# A nanobody against a phage tail assembly chaperone

A glutamate in a target loop stands out at this site as the one residue that forms a salt bridge with the starting nanobody. Nearby lie a helical patch and a valine-rich stretch. The target is a phage tail assembly chaperone from Ralstonia solanacearum, possibly just one domain of it. Nothing here is measured: every structure and every effect on binding is a prediction.

Target sequence: MSFKIALSETYRAPVEVTLPNEAGEAETSEFTAVFRRCTTTQLTELAEKSPRLVMAEVLAGWDGLVNGDGTAVPVTVDTRAALLEIPQALQALNQSFWTSVSTARAKN

Starting nanobody: QVQLQESGGGLVQPGGSLRLSCAASGSISSFYLMGWYRQPPGKQREWVATIIRGGGIDYADSVKGRFAISRDNAKNTVYLQMNDLKPEDTAVYYCNAVGPSGESWGQGTQVTVSS

Predicted starting complex, target first:
Amino acid sequence: MSFKIALSETYRAPVEVTLPNEAGEAETSEFTAVFRRCTTTQLTELAEKSPRLVMAEVLAGWDGLVNGDGTAVPVTVDTRAALLEIPQALQALNQSFWTSVSTARAKN
Amino acid sequence: QVQLQESGGGLVQPGGSLRLSCAASGSISSFYLMGWYRQPPGKQREWVATIIRGGGIDYADSVKGRFAISRDNAKNTVYLQMNDLKPEDTAVYYCNAVGPSGESWGQGTQVTVSS
Repeated sequence: MSFKIALSETYRAPVEVTLPNEAGEAETSEFTAVFRRCTTTQLTELAEKSPRLVMAEVLAGWDGLVNGDGTAVPVTVDTRAALLEIPQALQALNQSFWTSVSTARAKN
Repeated sequence: QVQLQESGGGLVQPGGSLRLSCAASGSISSFYLMGWYRQPPGKQREWVATIIRGGGIDYADSVKGRFAISRDNAKNTVYLQMNDLKPEDTAVYYCNAVGPSGESWGQGTQVTVSS
């Protein structure tokens, strides 16, 4: 398969979040993040920033994120901000992003 | 930073329609999401609708089937078509956007639904 020079402006990557439940047991859940496709120059600049600032710049949306009642979490200014305030979610998003750029495994 | 300007608000009778516009001072094609919030008198602002890059659209339950969000990238404008308006839709309506450079908000446009 030939390399395509005209890449999409965003791409999808899996996110795996592990949180303790009420019993103190680790629970792992998954959703899909939509990230901005960054140039090498942009990645160099992002590497100097905190996870919160990186996600503020590159997180374009998501699929498969649900509320406790199972309803989908819409992508809004408020839900995006709220997601990034959950420490384990921020960490998982950051891990997913840097994995996605370091492995050359872009979905699509 | 891109500036957003709402227009199209006004006084309308219950059951009526209005179309709000949100004009951006620059290109909207780079925003991850654009949307509408509203602030009813004496209440906290509440989410109304979002349109995301790639065309995905979502609405608050209270407006589903009555409101339609759309965008025109060539005009750098997002619209909110509001049909079957009810007194509880009375609010200041704000548009917003999020992109790589952060959030942008308009100053709002008043919608009043009164019999």

Numbering runs sequentially along each chain, not by an antibody scheme. All substitutions are in the binder. Each trial is compared with the parent sequence, the best design so far, which changes only when a trial improves on it.

## CDR2, CDR3 and the target's valines

Trial 1. In your opinion, does V98M push the binder's affinity up or down?

Prediction: Down, by a large margin. In CDR3, V98 rests against target V77 and R80. With methionine, the model finds no reliable placement for the binder. The long, flexible side chain may suit this space poorly.

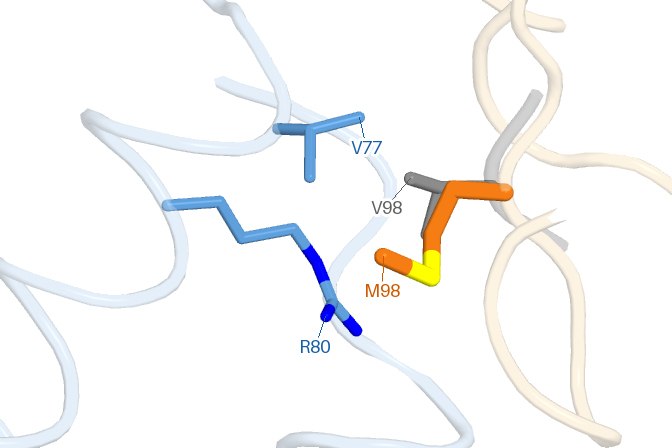
V98M beside target V77 and R80, with the old side chain gray, the new one orange and target residues blue. These views use one predicted model apiece and draw its polar contacts as dashes; only those that persist from model to model count as bonds in the text.

Trial 2. Does I52L favour binding or disfavour it?

Prediction: It favours binding. Both residues at this CDR2 position contact target V75, so the contacts do not explain the gain. Leucine branches farther from the backbone than isoleucine and may settle more easily. L52 joins the parent sequence.

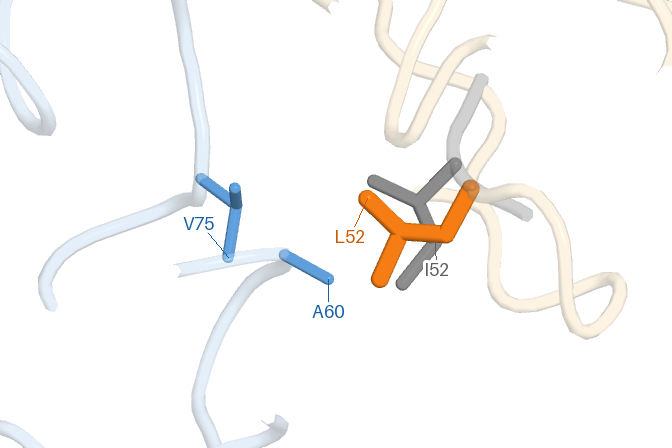
I52L with target A60 and V75.

Trial 3. Is L52K something I'd regret ordering, binding-wise?

Prediction: Not really; binding is about the same. Lysine keeps the contact with target V75, and binder L33 gains one with target T76. The hydrocarbon stem of lysine can plausibly stand in for leucine. The parent sequence keeps L52.

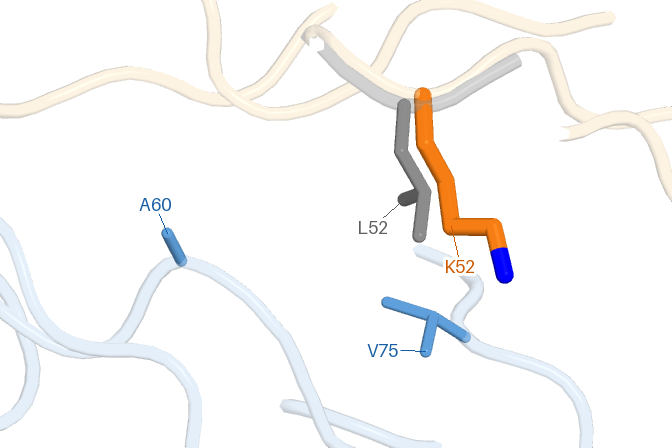
L52K with target A60 and V75.

## The loops facing target R36 and V75

Trial 4. I'm worried P100G might wreck binding. Should I be?

Prediction: Yes, to a degree; binding worsens. P100 in CDR3 lies against target R36, whereas glycine only grazes target A56 and E57. Losing the proline ring removes packing surface and probably loosens the loop.

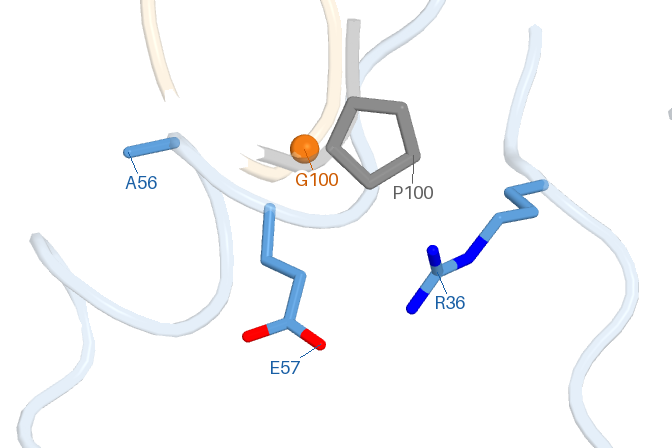
P100G with target R36, A56 and E57.

Trial 5. Would you say S29R, L33F and T50G together push affinity up or down?

Prediction: Sharply down. In the parent sequence, S29 in CDR1 brushes target E9, L33 brushes target V75, T76 and V77, and T50 in CDR2 hydrogen-bonds to the V75 backbone. The variant has no dependable pose. Glycine removes the bonding hydroxyl, but the two enlarged side chains could also be responsible.

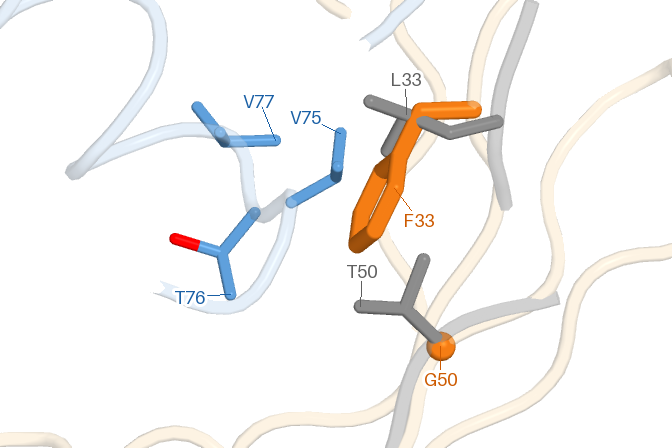
L33F and T50G laid onto the earlier design's pose, with target V75, T76 and V77.

## CDR3 beside target V77 and R80

Trial 6. Do I57T and N96V favour binding or disfavour it?

Prediction: They favour it. Position 57 in CDR2 has no lasting target contact as either residue. Position 96 in CDR3 stays against target V77, while binder V98 loses its contact there. Valine is plausibly a better neighbour for nonpolar V77 than a polar amide, though neither substitution is tested alone. Both enter the parent sequence.

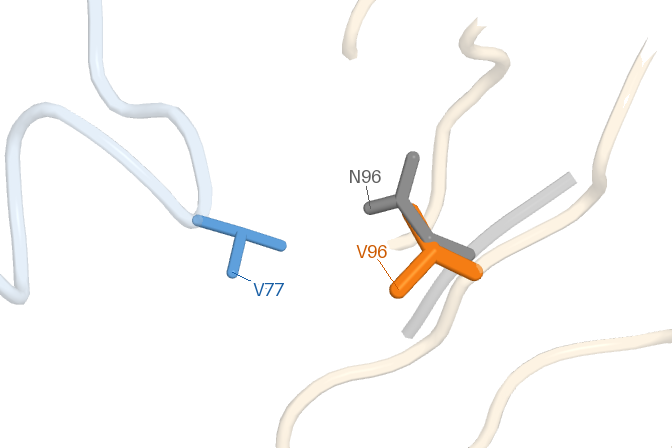
N96V beside target V77.

Trial 7. Would I regret ordering V96N, V98I and E103S, as far as binding goes?

Prediction: Probably; binding gets much worse. The binder adopts a different pose. Position 96 trades target V77 for a hydrogen bond to target Q95, position 98 trades target R80 for target Q95 and W98, and position 103 loses its faint touch on V77. The new contacts accompany a displaced binder, and no single substitution can be blamed.

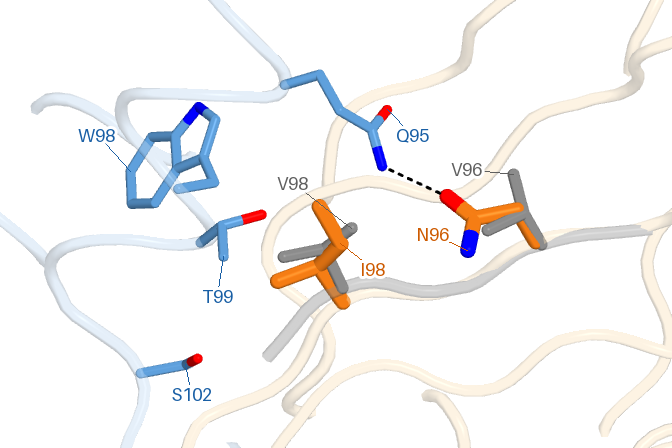
V98I and V96N, with the old binder laid onto the new pose, near target Q95, W98, T99 and S102.

Trial 8. Should I worry that V98I and E103T might wreck binding?

Prediction: Yes, binding falls steeply. V98 normally meets target R80 and E103 skims target V77, but this variant cannot be placed with confidence. Isoleucine at 98 is shared with trial 7, which makes it a suspect, although both trials also remove the binder's E103.

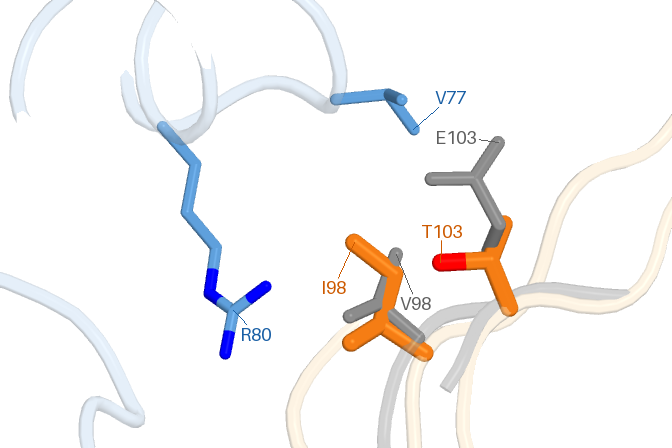
V98I and E103T laid onto the earlier design's pose, with target V77 and R80.

Trial 9. What is your view: do R53K, V98L and G99T move affinity up or down?

Prediction: Up. K53 in CDR2 preserves the salt bridge and packing with target E9 and adds contact with target T10. L98 still meets target R80, T99 gives up glycine's slight touch on target A56, and binder E103 now rests on target V77. Since methionine fares badly at 98, shape may matter more there than size. The credit cannot be divided, and all three join the parent sequence.

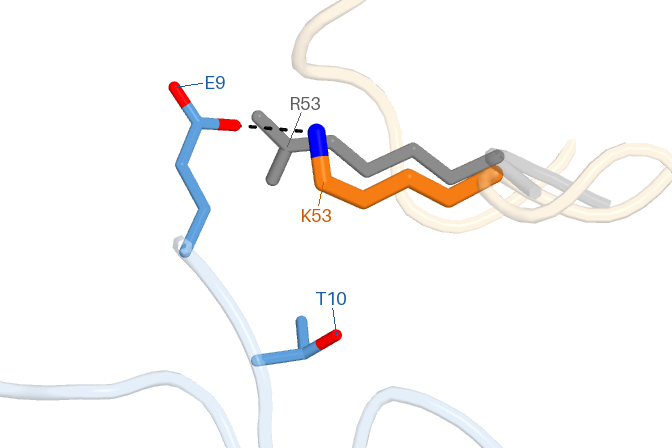
R53K with target E9 and T10.

## The patch around target E9, R36 and E57

Trial 10. Does the pair Y32N and T50Y favour or disfavour binding?

Prediction: It strongly disfavours binding. Y32 in CDR1 spreads across target R36, E57, L59 and A60 and hydrogen-bonds to the E57 backbone, while T50 bonds to the target's V75 backbone. No convincing pose remains. Asparagine probably covers too little surface, and tyrosine may crowd position 50.

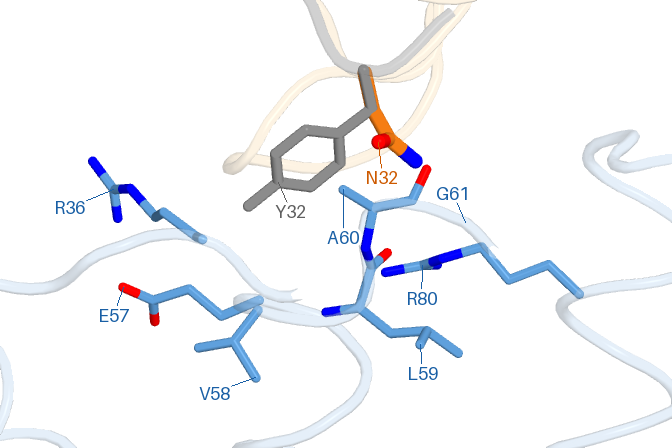
Y32N laid onto the earlier design's pose, with target R36, E57, V58, L59, A60, G61 and R80.

Trial 11. For binding, is a variant with Y32L, L52W and K53H an order I'd regret?

Prediction: Probably; it binds far less well. L32 keeps only packing with target E57, without the backbone bond. W52 extends from target V75 to A60 and G61. H53 touches target E9, T10 and R36, but holds E9 by a hydrogen bond instead of a salt bridge.

Binder T50, D58 and P100 gain contacts, while binder L33 and Y37 lose packing along target V75 to V77. The additions seem unable to replace what the tyrosine and the charge supplied.

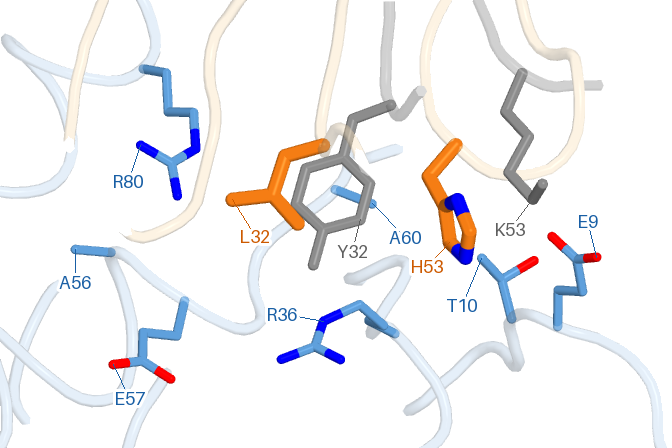
Y32L and K53H with target E9, T10, R36, A56, E57, A60 and R80.

Trial 12. I'm concerned that L52T and K53R could spoil binding. Should I be?

Prediction: Yes, binding weakens. T52 still meets target V75, and R53 keeps both the E9 salt bridge and the T10 contact, so the contacts offer no explanation. Threonine, like isoleucine, branches next to the backbone, which position 52 may dislike; the arginine could also contribute.

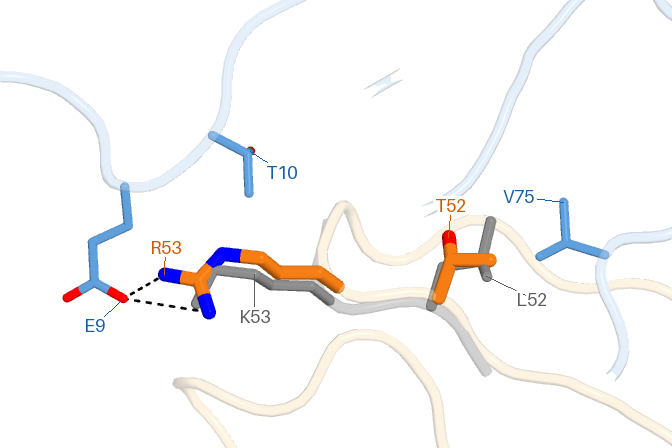
K53R and L52T with target E9, T10 and V75.

Trial 13. Which way do you think S29Y, Y32R and K53R push affinity?

Prediction: Far down. Y29 turns a faint touch on target E9 into packing and a hydrogen bond. R32 keeps the bond to the target's E57 backbone and adds a salt bridge with E57, but loses tyrosine's wider packing. R53 retains its E9 salt bridge without the packing on E9 and T10.

Both arginines sit near positively charged target R36, so repulsion may offset the new bonds. Binder L33 and D58 also lose packing along target P74 to T76, although binder T50 gains some on V75.

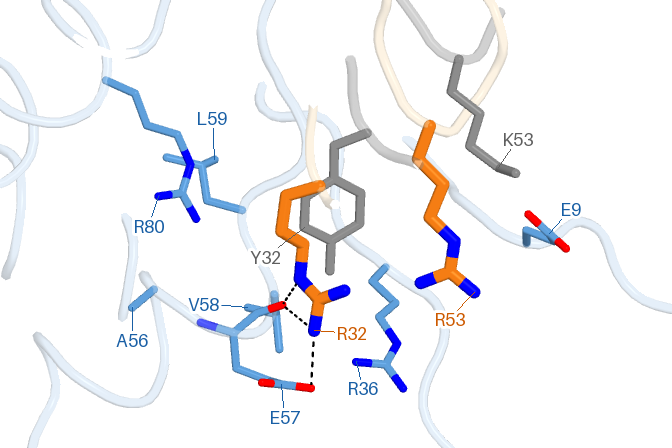
Y32R and K53R with target E9, R36, A56, E57, V58, L59 and R80.

Trial 14. Do F31K, K53R and L98I work for binding or against it?

Prediction: Heavily against it. In the parent sequence, F31 in CDR1 has no stable target contact, K53 pairs with target E9, and L98 meets target R80. The variant yields no trustworthy pose. Isoleucine at 98 again accompanies a large loss, but again not by itself.

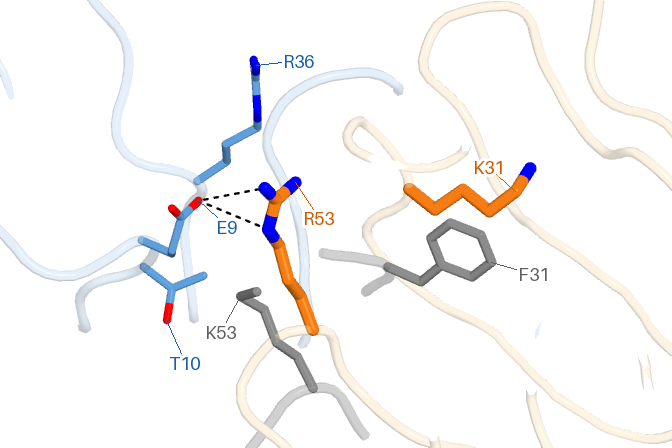
K53R and F31K laid onto the earlier design's pose, with target E9, T10 and R36.

## The stretch from target P74 to R80

Trial 15. Would ordering S30H, T50K and K53H leave me with regrets about binding?

Prediction: Probably; binding is much poorer. H30, like serine, only skims target E9. K50 keeps a hydrogen bond to the target's V75 backbone and adds packing there. H53, likely uncharged, touches E9 but loses the salt bridge and target T10. Binder W47 and D58 lose target P74, and binder Y37 loses target V77, suggesting that the long lysine may disturb its neighbours.

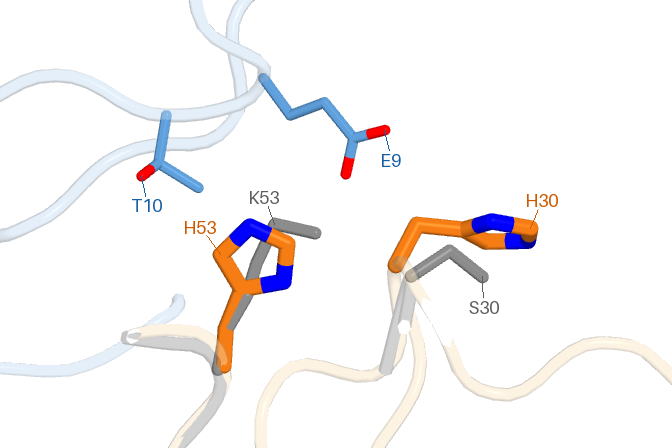
K53H and S30H with target E9 and T10.

Trial 16. Might L33M and T50P wreck binding, as I fear?

Prediction: Binding does worsen. M33 keeps target T76 but loses V75. P50 cannot donate threonine's hydrogen bond and makes only glancing contact with target V75 and T76. Binder Y37 gains a bond to the target's V77 backbone, apparently too little to compensate.

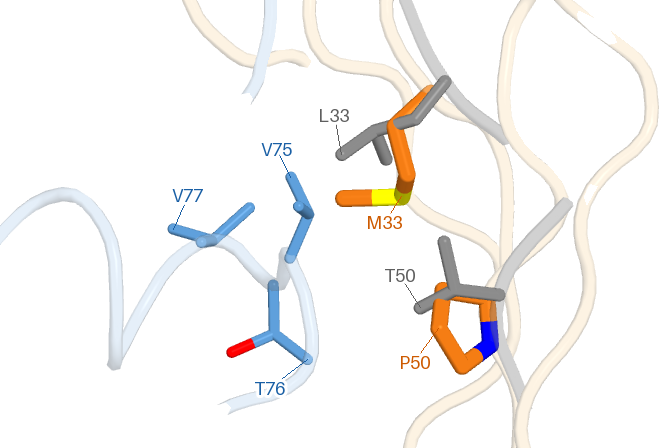
L33M and T50P with target V75, T76 and V77.

Trial 17. In your judgement, do S29Q, S30T and L33E raise or lower affinity?

Prediction: They lower it greatly. Both serines only brush target E9, whereas L33 sits against target V75 and T76. The variant has no credible placement. A charge against that uncharged surface is the likeliest cause, though it is not isolated.

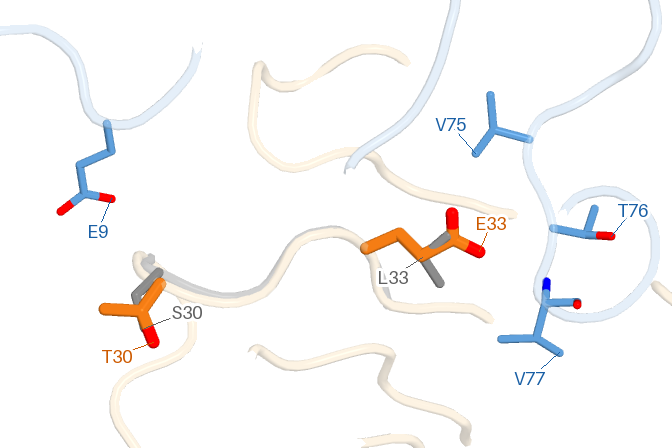
L33E and S30T laid onto the earlier design's pose, with target E9, V75, T76 and V77.

Trial 18. Is binding favoured or disfavoured by L52I, V96N and L98V?

Prediction: Strongly disfavoured. All three restore starting residues. I52 still meets target V75, N96 still meets target V77, and V98 touches V77 as well as target R80. No partner is lost, so the difference may lie in how well the side chains fit.

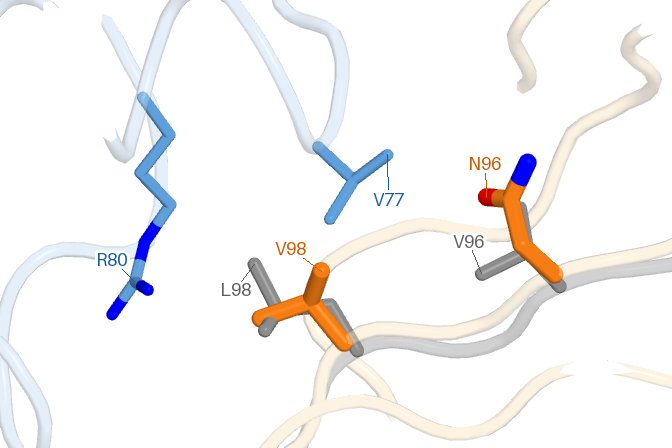
L98V and V96N with target V77 and R80.

Trial 19. Would I regret ordering just L52I and L98V, binding-wise?

Prediction: Probably; binding is far worse. The contacts with target V75 and R80 persist and do not account for the drop. Keeping V96 fails to rescue these two reversions. Trial 2 supports leucine at 52 independently, while the share due to position 98 remains uncertain.

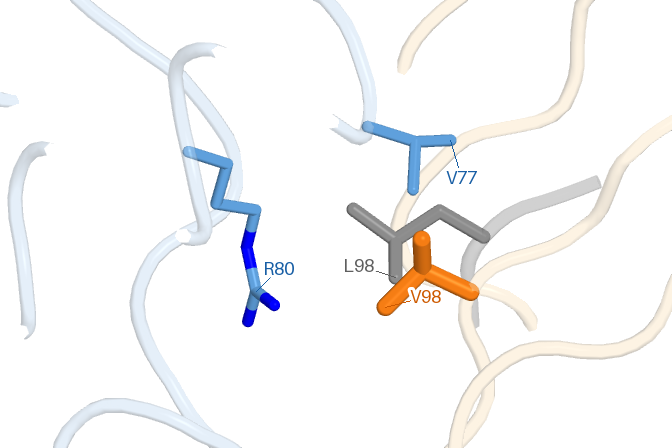
L98V with target V77 and R80.

## The whole interface

The best design comes from trial 9 and carries I52L, R53K, I57T, N96V, V98L and G99T. It is predicted to bind far better than the starting nanobody, with a confidently modelled interface.

Final nanobody: QVQLQESGGGLVQPGGSLRLSCAASGSISSFYLMGWYRQPPGKQREWVATILKGGGTDYADSVKGRFAISRDNAKNTVYLQMNDLKPEDTAVYYCVALTPSGESWGQGTQVTVSS

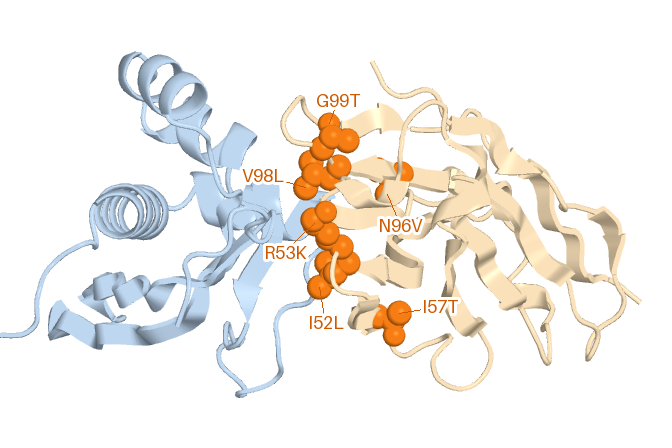
The final complex, with the target pale blue, the binder pale orange and side chains that differ from the start as orange spheres.

The predictions favour binder Y32 spanning target R36, E57, L59 and A60, with P100 also against R36, and a positive side chain at 53, apparently best as lysine, paired with target E9.

Along the target's P74 to R80 stretch, they favour mostly nonpolar partners: L33 on V75 and T76, L52 on V75, V96 on V77 and L98 on R80, with a small hydrogen-bond donor, T50, at the V75 backbone. Lysine is tolerated at 52. Binder D58, E103 and the framework aromatics Y37, W47 and W105 complete this surface, with Y37 hydrogen-bonding to target D78.

The clearest choices to avoid, each tested singly, are methionine at 98, glycine at 100 and isoleucine in place of L52. Combined trials also argue, less directly, against replacing Y32 or T50, histidine at 53, glutamate at 33, isoleucine at 98 and extra positive charge beside target R36.